Target, MopA: MNVPGASTPQPKVRLEIKQGTAIGPGKAKLLEALARTGSISAAARDMDMSYRRAWLLASSLNRAFKGPLVEASKGGSGGGGALLTPLGYEVLRRYRRLEQKAMRAIEADMRAFNALLREAGETPDEPLGAAELAPDPERIG
Starting binder, 87 residues: SISLEELKKLSDEEAIKAGLEKIKELLKLLKKAKKGSDEYEEIEDKLLDFMEEAPKRGKKAKPEKGEEVLEANPDFVFALFMRIMYS

This is the structural model for those sequences.
Amino acid sequence: MNVPGASTPQPKVRLEIKQGTAIGPGKAKLLEALARTGSISAAARDMDMSYRRAWLLASSLNRAFKGPLVEASKGGSGGGGALLTPLGYEVLRRYRRLEQKAMRAIEADMRAFNALLREAGETPDEPLGAAELAPDPERIG
Amino acid sequence: SISLEELKKLSDEEAIKAGLEKIKELLKLLKKAKKGSDEYEEIEDKLLDFMEEAPKRGKKAKPEKGEEVLEANPDFVFALFMRIMYS
Repeated sequence: MNVPGASTPQPKVRLEIKQGTAIGPGKAKLLEALARTGSISAAARDMDMSYRRAWLLASSLNRAFKGPLVEASKGGSGGGGALLTPLGYEVLRRYRRLEQKAMRAIEADMRAFNALLREAGETPDEPLGAAELAPDPERIG
Repeated sequence: SISLEELKKLSDEEAIKAGLEKIKELLKLLKKAKKGSDEYEEIEDKLLDFMEEAPKRGKKAKPEKGEEVLEANPDFVFALFMRIMYS
């Protein structure tokens, strides 16, 4: 049963290695934006992020895997296109499938957890005294 | 080798030229640095500082054959980065 609300938390899947996050939602979105636009500048604008941030995400992706996920393109306007490599597409595809499986696996637990969260815009309840907390009281907000 | 502070004090023409030379220097150092090290990250940060400073002064420029211009196109500099690091 879906719980409608103004604020629904979204779990995020990040694959951490010693150097930091190998890939997560932000880096995956960057790869998708690069695939659509062919340009690091355009991808950054599509994601409402700075060029510096987009550069660092792409650089991190290319360091985290066996080879580069992003490579220079010959045909870009102004000589500066960027394309995904075959490895880049494979990593993206596998990450999105892994993410989907993870979300499905925790779906029921997430619904139960969401019922504990305060909805957006609610004023926090004042704490009740210990004697007023019956077993398993629900708290909103 | 020019520092970021020295670059900020140059005229626009001088800053573009010196900035491009520094960017090429930093890219070669970056290729040699151990990926993921503090040294790599420091060099990368310096590179991006220079790229942010120099393009502010630029107009759109069409690169001549074999030329690389800081202000020409951030996508061009990114492509150069990729070629140096992964060619």

The target was the molybdenum-pterin-binding protein MopA from Burkholderiales genera incertae sedis; the sequence shown may be one domain of it. Nothing described here was made or tested in a laboratory: the structures and the effects on binding are all computed.

The site on the target combined three surfaces. One was helical, with Trp55 and Leu56 as greasy ground and Arg45, Arg52 and Arg63 as positive charges, alongside Tyr51 and several small polar residues. The second was a strand edge, Val70 to Ala72, with Ala82 nearby. The third was a flexible glycine-rich loop, Gly78 to Gly81. The binder met the site with its third helix (around residues 40 to 52) and its fourth (around 71 to 86). Each mutant below was built on the incumbent, the best design up to that point.

The first mutant carried p.Phe81Leu. In the starting binder, Phe81 on helix 4 packed against the target's Trp55. Carrying this edit, the binder was predicted to attach far less firmly, and the starting design stayed the incumbent. The model gave no trustworthy placement for the mutant, so its contacts could not be read. Leucine is smaller and lacks an aromatic ring, which probably made it a poorer partner for a tryptophan.

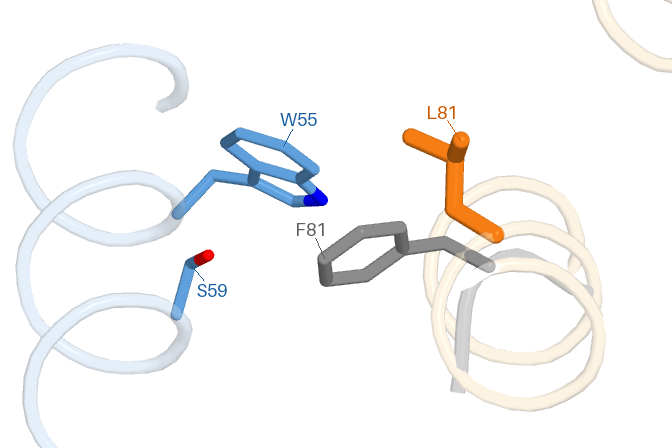
Close-up of p.Phe81Leu near the target's Trp55 and Ser59, with the old side chain gray, the new one orange and target residues blue. Throughout, dashed lines are the polar contacts of just the one model drawn; only those that persist from model to model count as bonds in the text.

The next mutant carried p.Asp75His. The binder's Asp75 hydrogen-bonded to the target's Ser39 and Ser41, reached the backbone of Ile40 and Ser41, and lay against Ser41 and Gly80. With the edit in place, predicted binding was far weaker than for the incumbent, which was kept. No reliable pose came back. Histidine is bulkier and lacks aspartate's full negative charge, so it likely could not replace that hydrogen-bonding network.

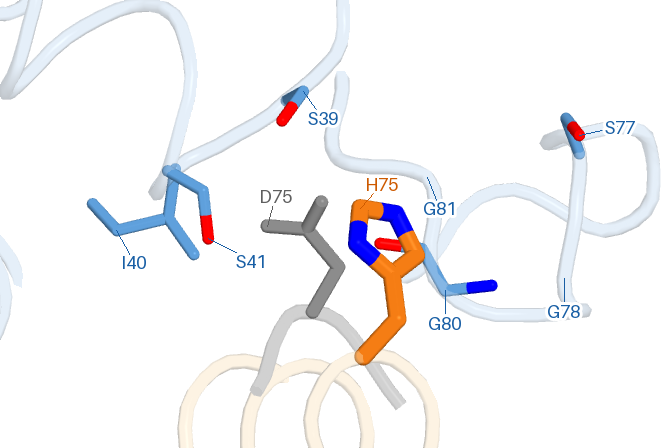
p.Asp75His laid onto the earlier design's pose, beside the target's Ser39, Ile40, Ser41 and Gly80.

Two edits came together in p.Pro74Phe + p.Ala79Leu. Pro74 packed on the target's Tyr51 and hydrogen-bonded to it through its own backbone; Ala79 made only slight contact with Ala72 and Gly80. As a result of the pair, a large loss of affinity was predicted, and the incumbent stood. The binding mode was not resolved with confidence. Both new side chains are much larger, so crowding is a plausible cause, though the blame cannot be divided between them.

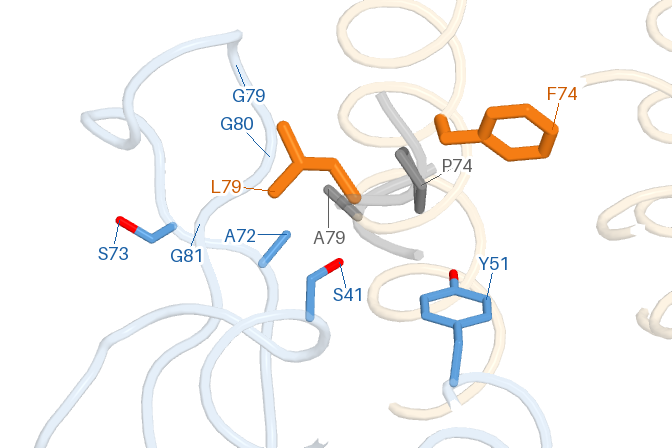
p.Pro74Phe and p.Ala79Leu laid onto the earlier design's pose, near the target's Tyr51, Ala72 and Gly80.

The mutant after that carried p.Tyr40Trp. Tyr40, on helix 3, packed against the target's Arg63. The edit was predicted to be beneficial for binding the target, and the mutant became the incumbent. Trp40 still packed on Arg63, so the list of contacts does not explain the gain; the larger aromatic surface may have covered the arginine better.

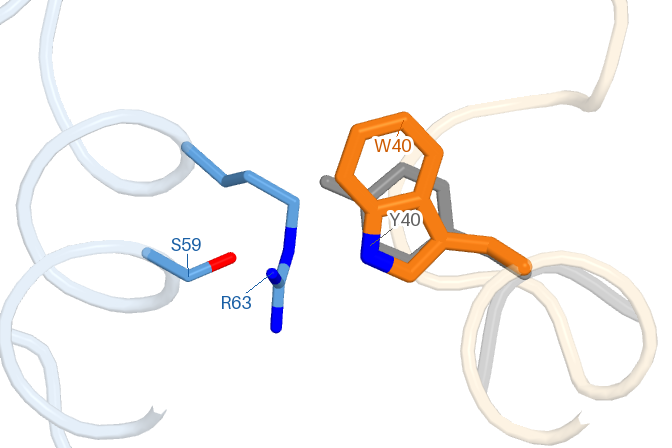
p.Tyr40Trp beside the target's Arg63 and Ser59.

Next came p.Ala79Ser. In the incumbent, Ala79 packed on Gly80 of the target's glycine-rich loop. With serine there, the binder was predicted to grip the target better, and it took over as incumbent. Ser79 kept the packing on Gly80 and its side chain added a hydrogen bond to the backbone of Gly81. A small polar group probably suited this loop, where exposed backbone offers hydrogen-bonding partners.

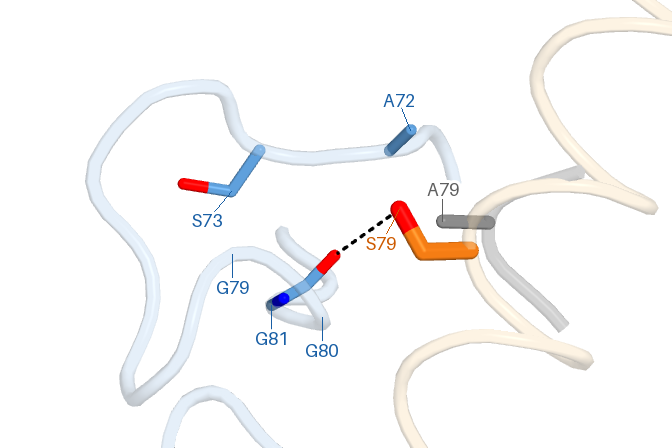
p.Ala79Ser at the target's glycine-rich loop, with Gly79, Gly80 and Gly81 drawn.

Another pair followed, p.Pro74Gln + p.Met82Leu. Pro74 touched the target's Tyr51 by packing and by a backbone hydrogen bond, while Met82 packed on Val70, Glu71 and Ala72. Computationally, the binder carrying both edits bound favorably compared with the incumbent, and replaced it. Gln74 and Leu82 preserved the contacts of the residues they replaced. Elsewhere, the binder's Glu71 now packed on the target's Ser41 and formed a salt bridge with Arg45, which may have helped. Which edit mattered more is unknown.

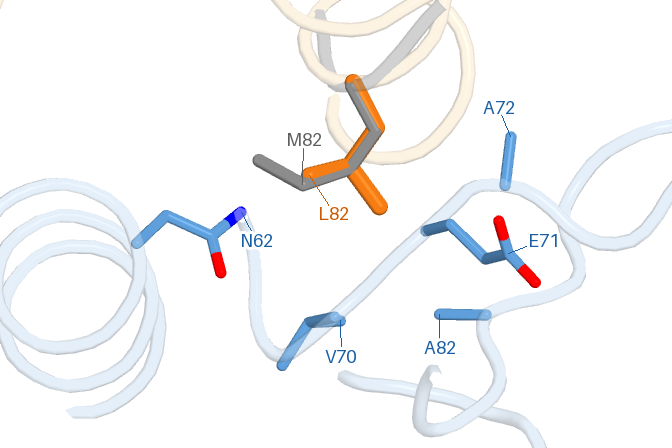
p.Met82Leu beside the target's Val70, Glu71 and Ala72.

The following mutant carried p.Glu52Lys. Glu52, on helix 3, formed a salt bridge with the target's Arg52. Carrying this edit, the binder was predicted to attach far less firmly, so the edit was dropped. The model could not settle on a pose. The likely reason is charge: lysine puts a positive group where a negative one had faced an arginine.

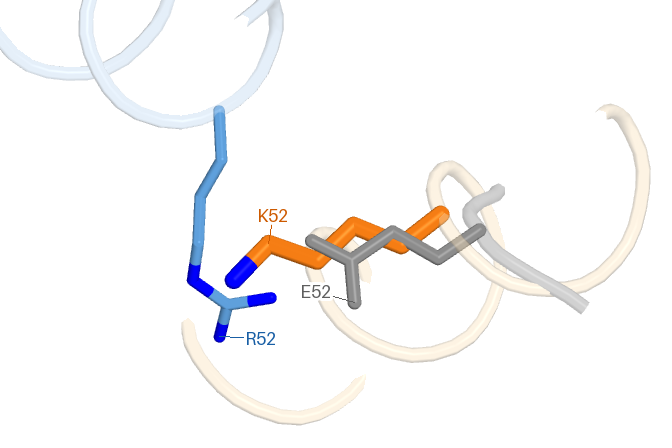
p.Glu52Lys laid onto the earlier design's pose, facing the target's Arg52.

p.Phe81Leu was then tried again, now on the improved incumbent, where Phe81 still packed on Trp55. With the edit in place, predicted binding was weaker than for the incumbent, which was retained. This time the pose was clear, and Leu81 still packed on Trp55. The loss of aromatic surface remains the simplest explanation.

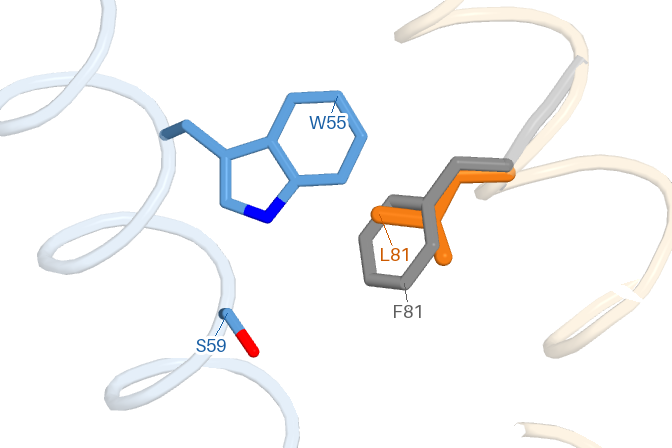
p.Phe81Leu in the improved background, beside the target's Trp55 and Ser59.

At position 45, the mutant carried p.Asp45Ser. Asp45 made a salt bridge with the target's Arg52. As a result of the edit, affinity was predicted to be neither gained nor lost, and the incumbent was unchanged. Ser45 hydrogen-bonded to Arg52 instead. The binder's Asp49 and Glu52 also faced this arginine, which may be why one charge could be spared.

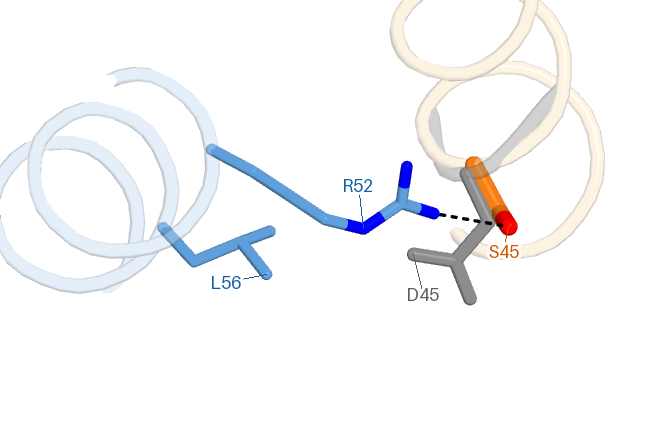
p.Asp45Ser near the target's Arg52 and Leu56.

The next mutant carried p.Gln74Val. Gln74 packed on the target's Tyr51 and gave it a backbone hydrogen bond. The edit was predicted to be detrimental to binding the target, and was not kept. Val74 still packed on Tyr51, but the backbone hydrogen bond was gone. Around it, the binder's Met51 moved its packing from Tyr51 to Trp55, Leu48 lost Tyr51 and Glu44 no longer packed on Trp55, while Leu70 and Glu71 picked up contacts with Tyr51. The missing hydrogen bond probably contributed to the loss.

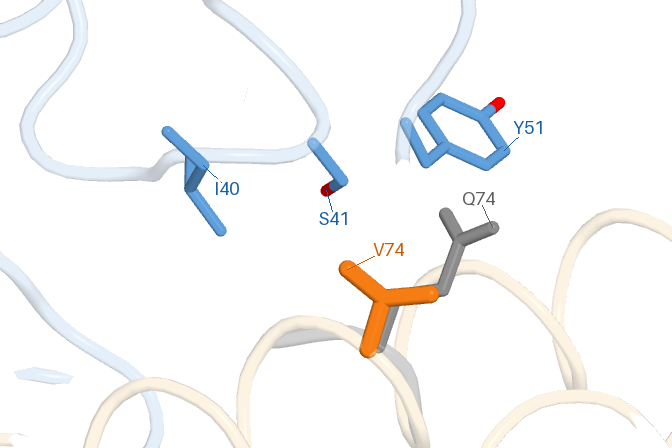
p.Gln74Val beside the target's Tyr51, Ile40 and Ser41.

Two helix 3 edits were then joined, p.Glu41Gln + p.Leu47Arg. Glu41 only grazed the target's Arg63; Leu47 packed on Trp55. With both, the binder was predicted to grip the target far worse, and the incumbent held. No dependable pose was available. Placing a charged arginine where a greasy side chain had met Trp55 is a likely problem, but the two edits were not separated.

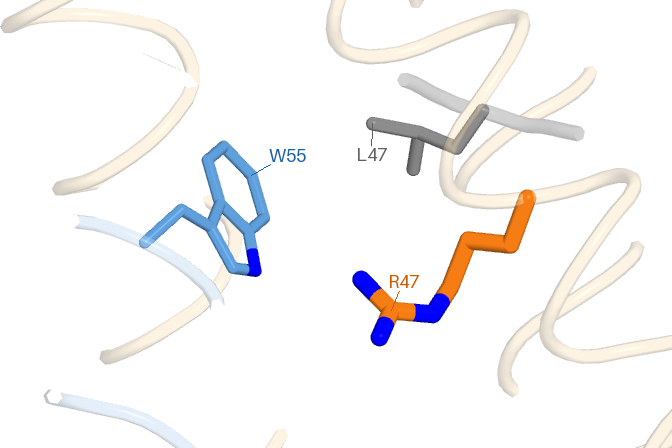
p.Leu47Arg facing the target's Trp55.

Another double mutant carried p.Glu52Lys + p.Tyr86His. Glu52 held its salt bridge with the target's Arg52, and Tyr86 packed on Asn62 and Pro68. Computationally, this binder bound far less favorably than the incumbent, which stayed. Its contacts could not be assigned. The reversed charge at position 52 had already been costly alone, so the result says little about histidine at 86.

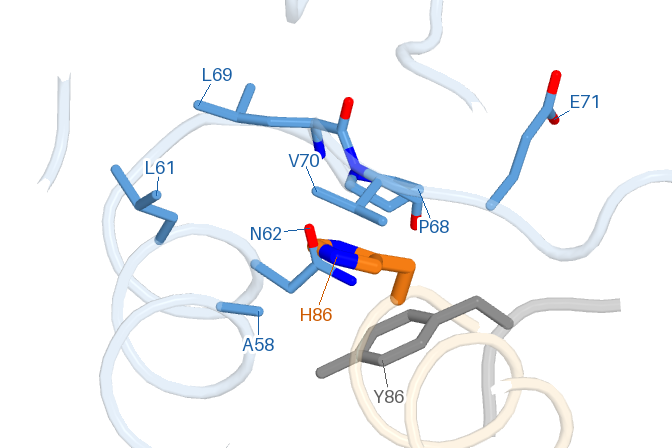
p.Tyr86His laid onto the earlier design's pose, near the target's Asn62 and Pro68.

The mutant p.Glu52Arg + p.Glu71Ile altered two acidic residues. Glu52 paired with the target's Arg52; Glu71 paired with Arg45 and packed on Ser41. Carrying both edits, the binder was predicted to attach far less firmly, and neither was kept. Again, no pose could be trusted. Both edits removed a negative charge facing an arginine, which probably hurt, but their shares are unknown.

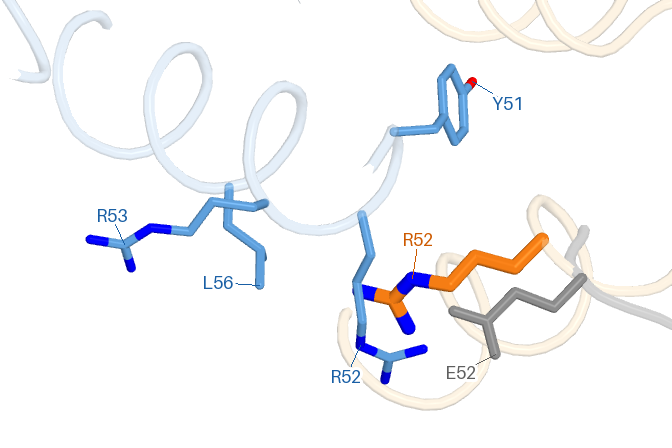
p.Glu52Arg laid onto the earlier design's pose, near the target's Arg52 and Tyr51.

The next mutant carried p.Phe78Ile. Phe78 packed on five target residues: Ile40, Trp55, Ala58, Val70 and Ala82. With the edit in place, predicted binding was far weaker than for the incumbent, which remained. Ile78 touched only Ile40 and Trp55, and Ser79 lost its hydrogen bond to the backbone of Gly81. The smaller side chain probably filled the pocket poorly.

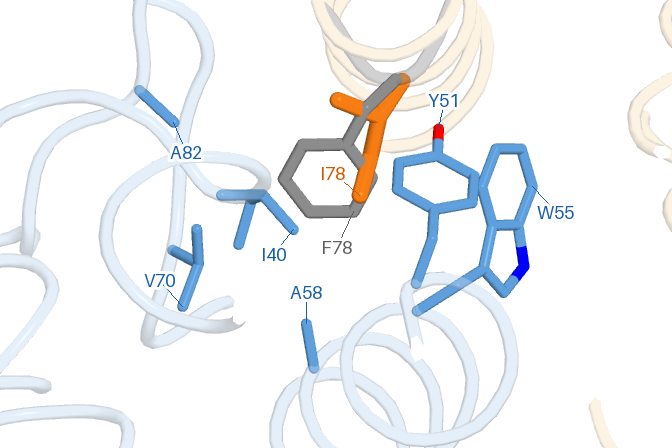
p.Phe78Ile among the target's Ile40, Trp55, Ala58, Val70 and Ala82.

The same position was tested with p.Phe78Leu, replacing the same five-residue contact. As a result, a large loss of affinity was predicted, and phenylalanine stayed. Leu78, too, kept only Ile40 and Trp55. Like isoleucine, leucine is smaller than phenylalanine and has no ring, so the same explanation fits.

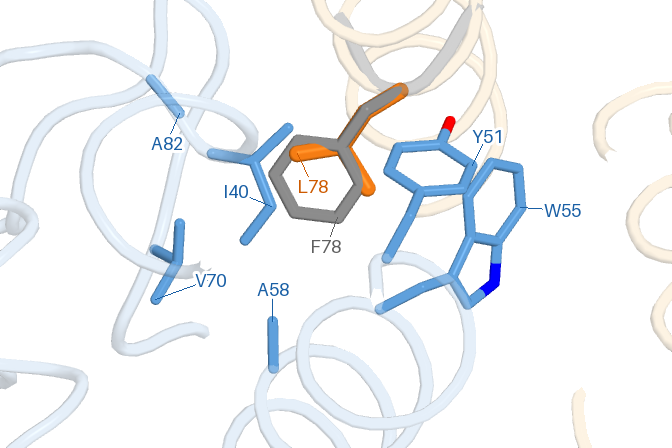
p.Phe78Leu among the target's Ile40, Trp55, Ala58, Val70 and Ala82.

Further along helix 4, a mutant carried p.Arg83Ile. Arg83 packed on the target's Ala72 and its side chain hydrogen-bonded to the backbone of Ser73. The edit was predicted to be highly detrimental to binding the target, and was discarded. Ile83 still packed on Ala72, but an aliphatic side chain cannot make the hydrogen bond, a likely part of the cost. Glu71 also lost its packing on Ser41, and Asp75 its packing on Gly80.

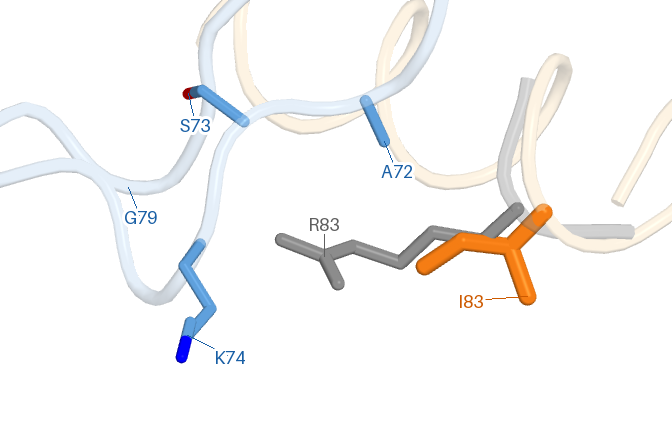
p.Arg83Ile beside the target's Ala72 and Ser73.

Next was p.Phe76Tyr. Phe76 lay at the margin, lightly touching the target's Gly78, Gly79 and Gly80. With the edit, this binder was predicted to grip the target about the same, and the incumbent was left as it was. Tyr76 brushed Gly79 and Gly80 just as lightly. The added hydroxyl probably had little to act on.

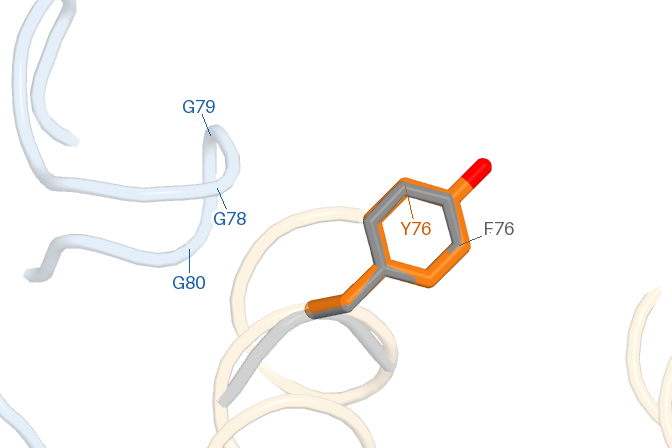
p.Phe76Tyr near the target's Gly78, Gly79 and Gly80.

A mutant with p.Leu48Asp followed. Leu48 packed on the target's Tyr51, Arg52, Trp55 and Leu56. Computationally, the binder carrying the edit bound far less favorably than the incumbent, which was kept. Asp48 gained a salt bridge with Arg52 but lost the packing, and Glu44 lost its contacts with Trp55 and Leu56. One more charge pair probably did not repay the lost greasy contact.

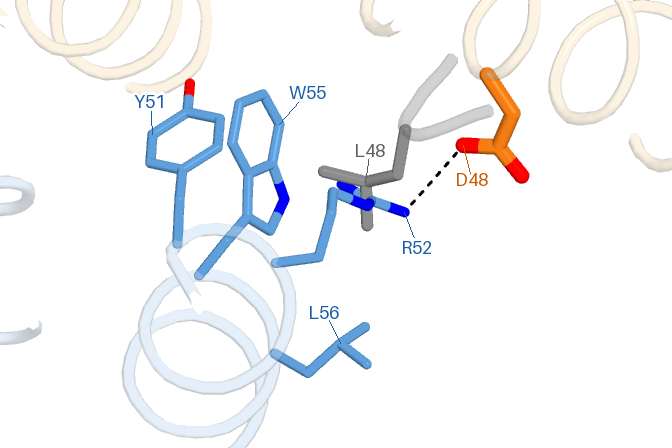
p.Leu48Asp among the target's Tyr51, Arg52, Trp55 and Leu56.

The last mutant carried p.Asp75Gln. Asp75 hydrogen-bonded to the target's Ser39 and Ser41 and to the backbone of Ser41, and packed on Gly80. Carrying the edit, the binder was predicted to attach far less firmly, and aspartate stayed. The pose was too uncertain to read. Glutamine is longer and uncharged, so it probably could not restore the same network.

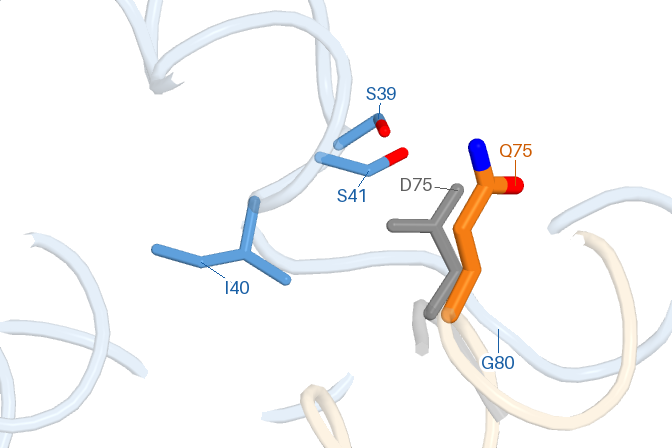
p.Asp75Gln laid onto the earlier design's pose, beside the target's Ser39, Ile40, Ser41 and Gly80.

The best design overall was therefore the one carrying p.Tyr40Trp + p.Pro74Gln + p.Ala79Ser + p.Met82Leu, with predicted binding far stronger than the starting binder's.

Final binder: SISLEELKKLSDEEAIKAGLEKIKELLKLLKKAKKGSDEWEEIEDKLLDFMEEAPKRGKKAKPEKGEEVLEANQDFVFSLFLRIMYS

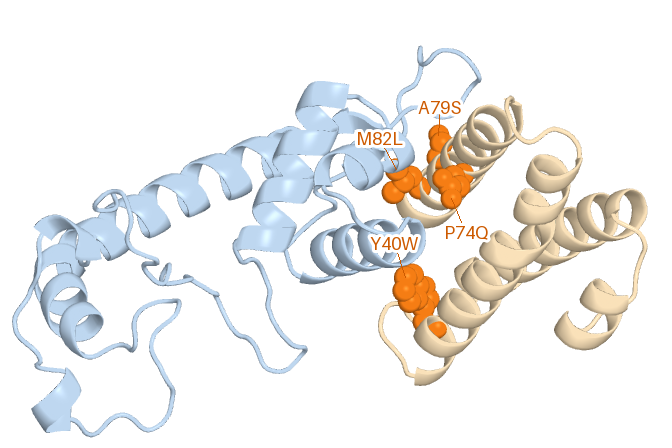
The whole final complex, with the target pale blue, the binder pale orange and the side chains that differ from the start shown as orange spheres.

For this target, the predictions favor a binder with a greasy, partly aromatic center. Position 78 wants phenylalanine, since both smaller aliphatic residues were costly, and position 81 favors it over leucine opposite Trp55. Leu48 should stay greasy, and Leu47 probably should too, though its arginine edit came with another change. Trp40 is favored over tyrosine against Arg63.

Around that center, the polar contacts call for particular side chains. Asp75 did not tolerate histidine or glutamine opposite the target's serines. Glu52 should stay acidic opposite Arg52: lysine was costly alone, and arginine failed alongside another edit. Asp45 has more freedom, as serine served equally well. Arg83 should keep its hydrogen-bonding ability, and Glu71 may be worth keeping for Arg45, although its replacement was never tested alone.

Near the glycine-rich loop, a small polar residue suits position 79, while position 76 matters little between phenylalanine and tyrosine. Gln74 is favored over valine beside Tyr51. Gln74 and Leu82 arrived together, so their separate worth is open, as is the effect of histidine at 86. The clearest things to avoid are positive charge at position 52, a charge in place of Leu48, and trimming Phe78.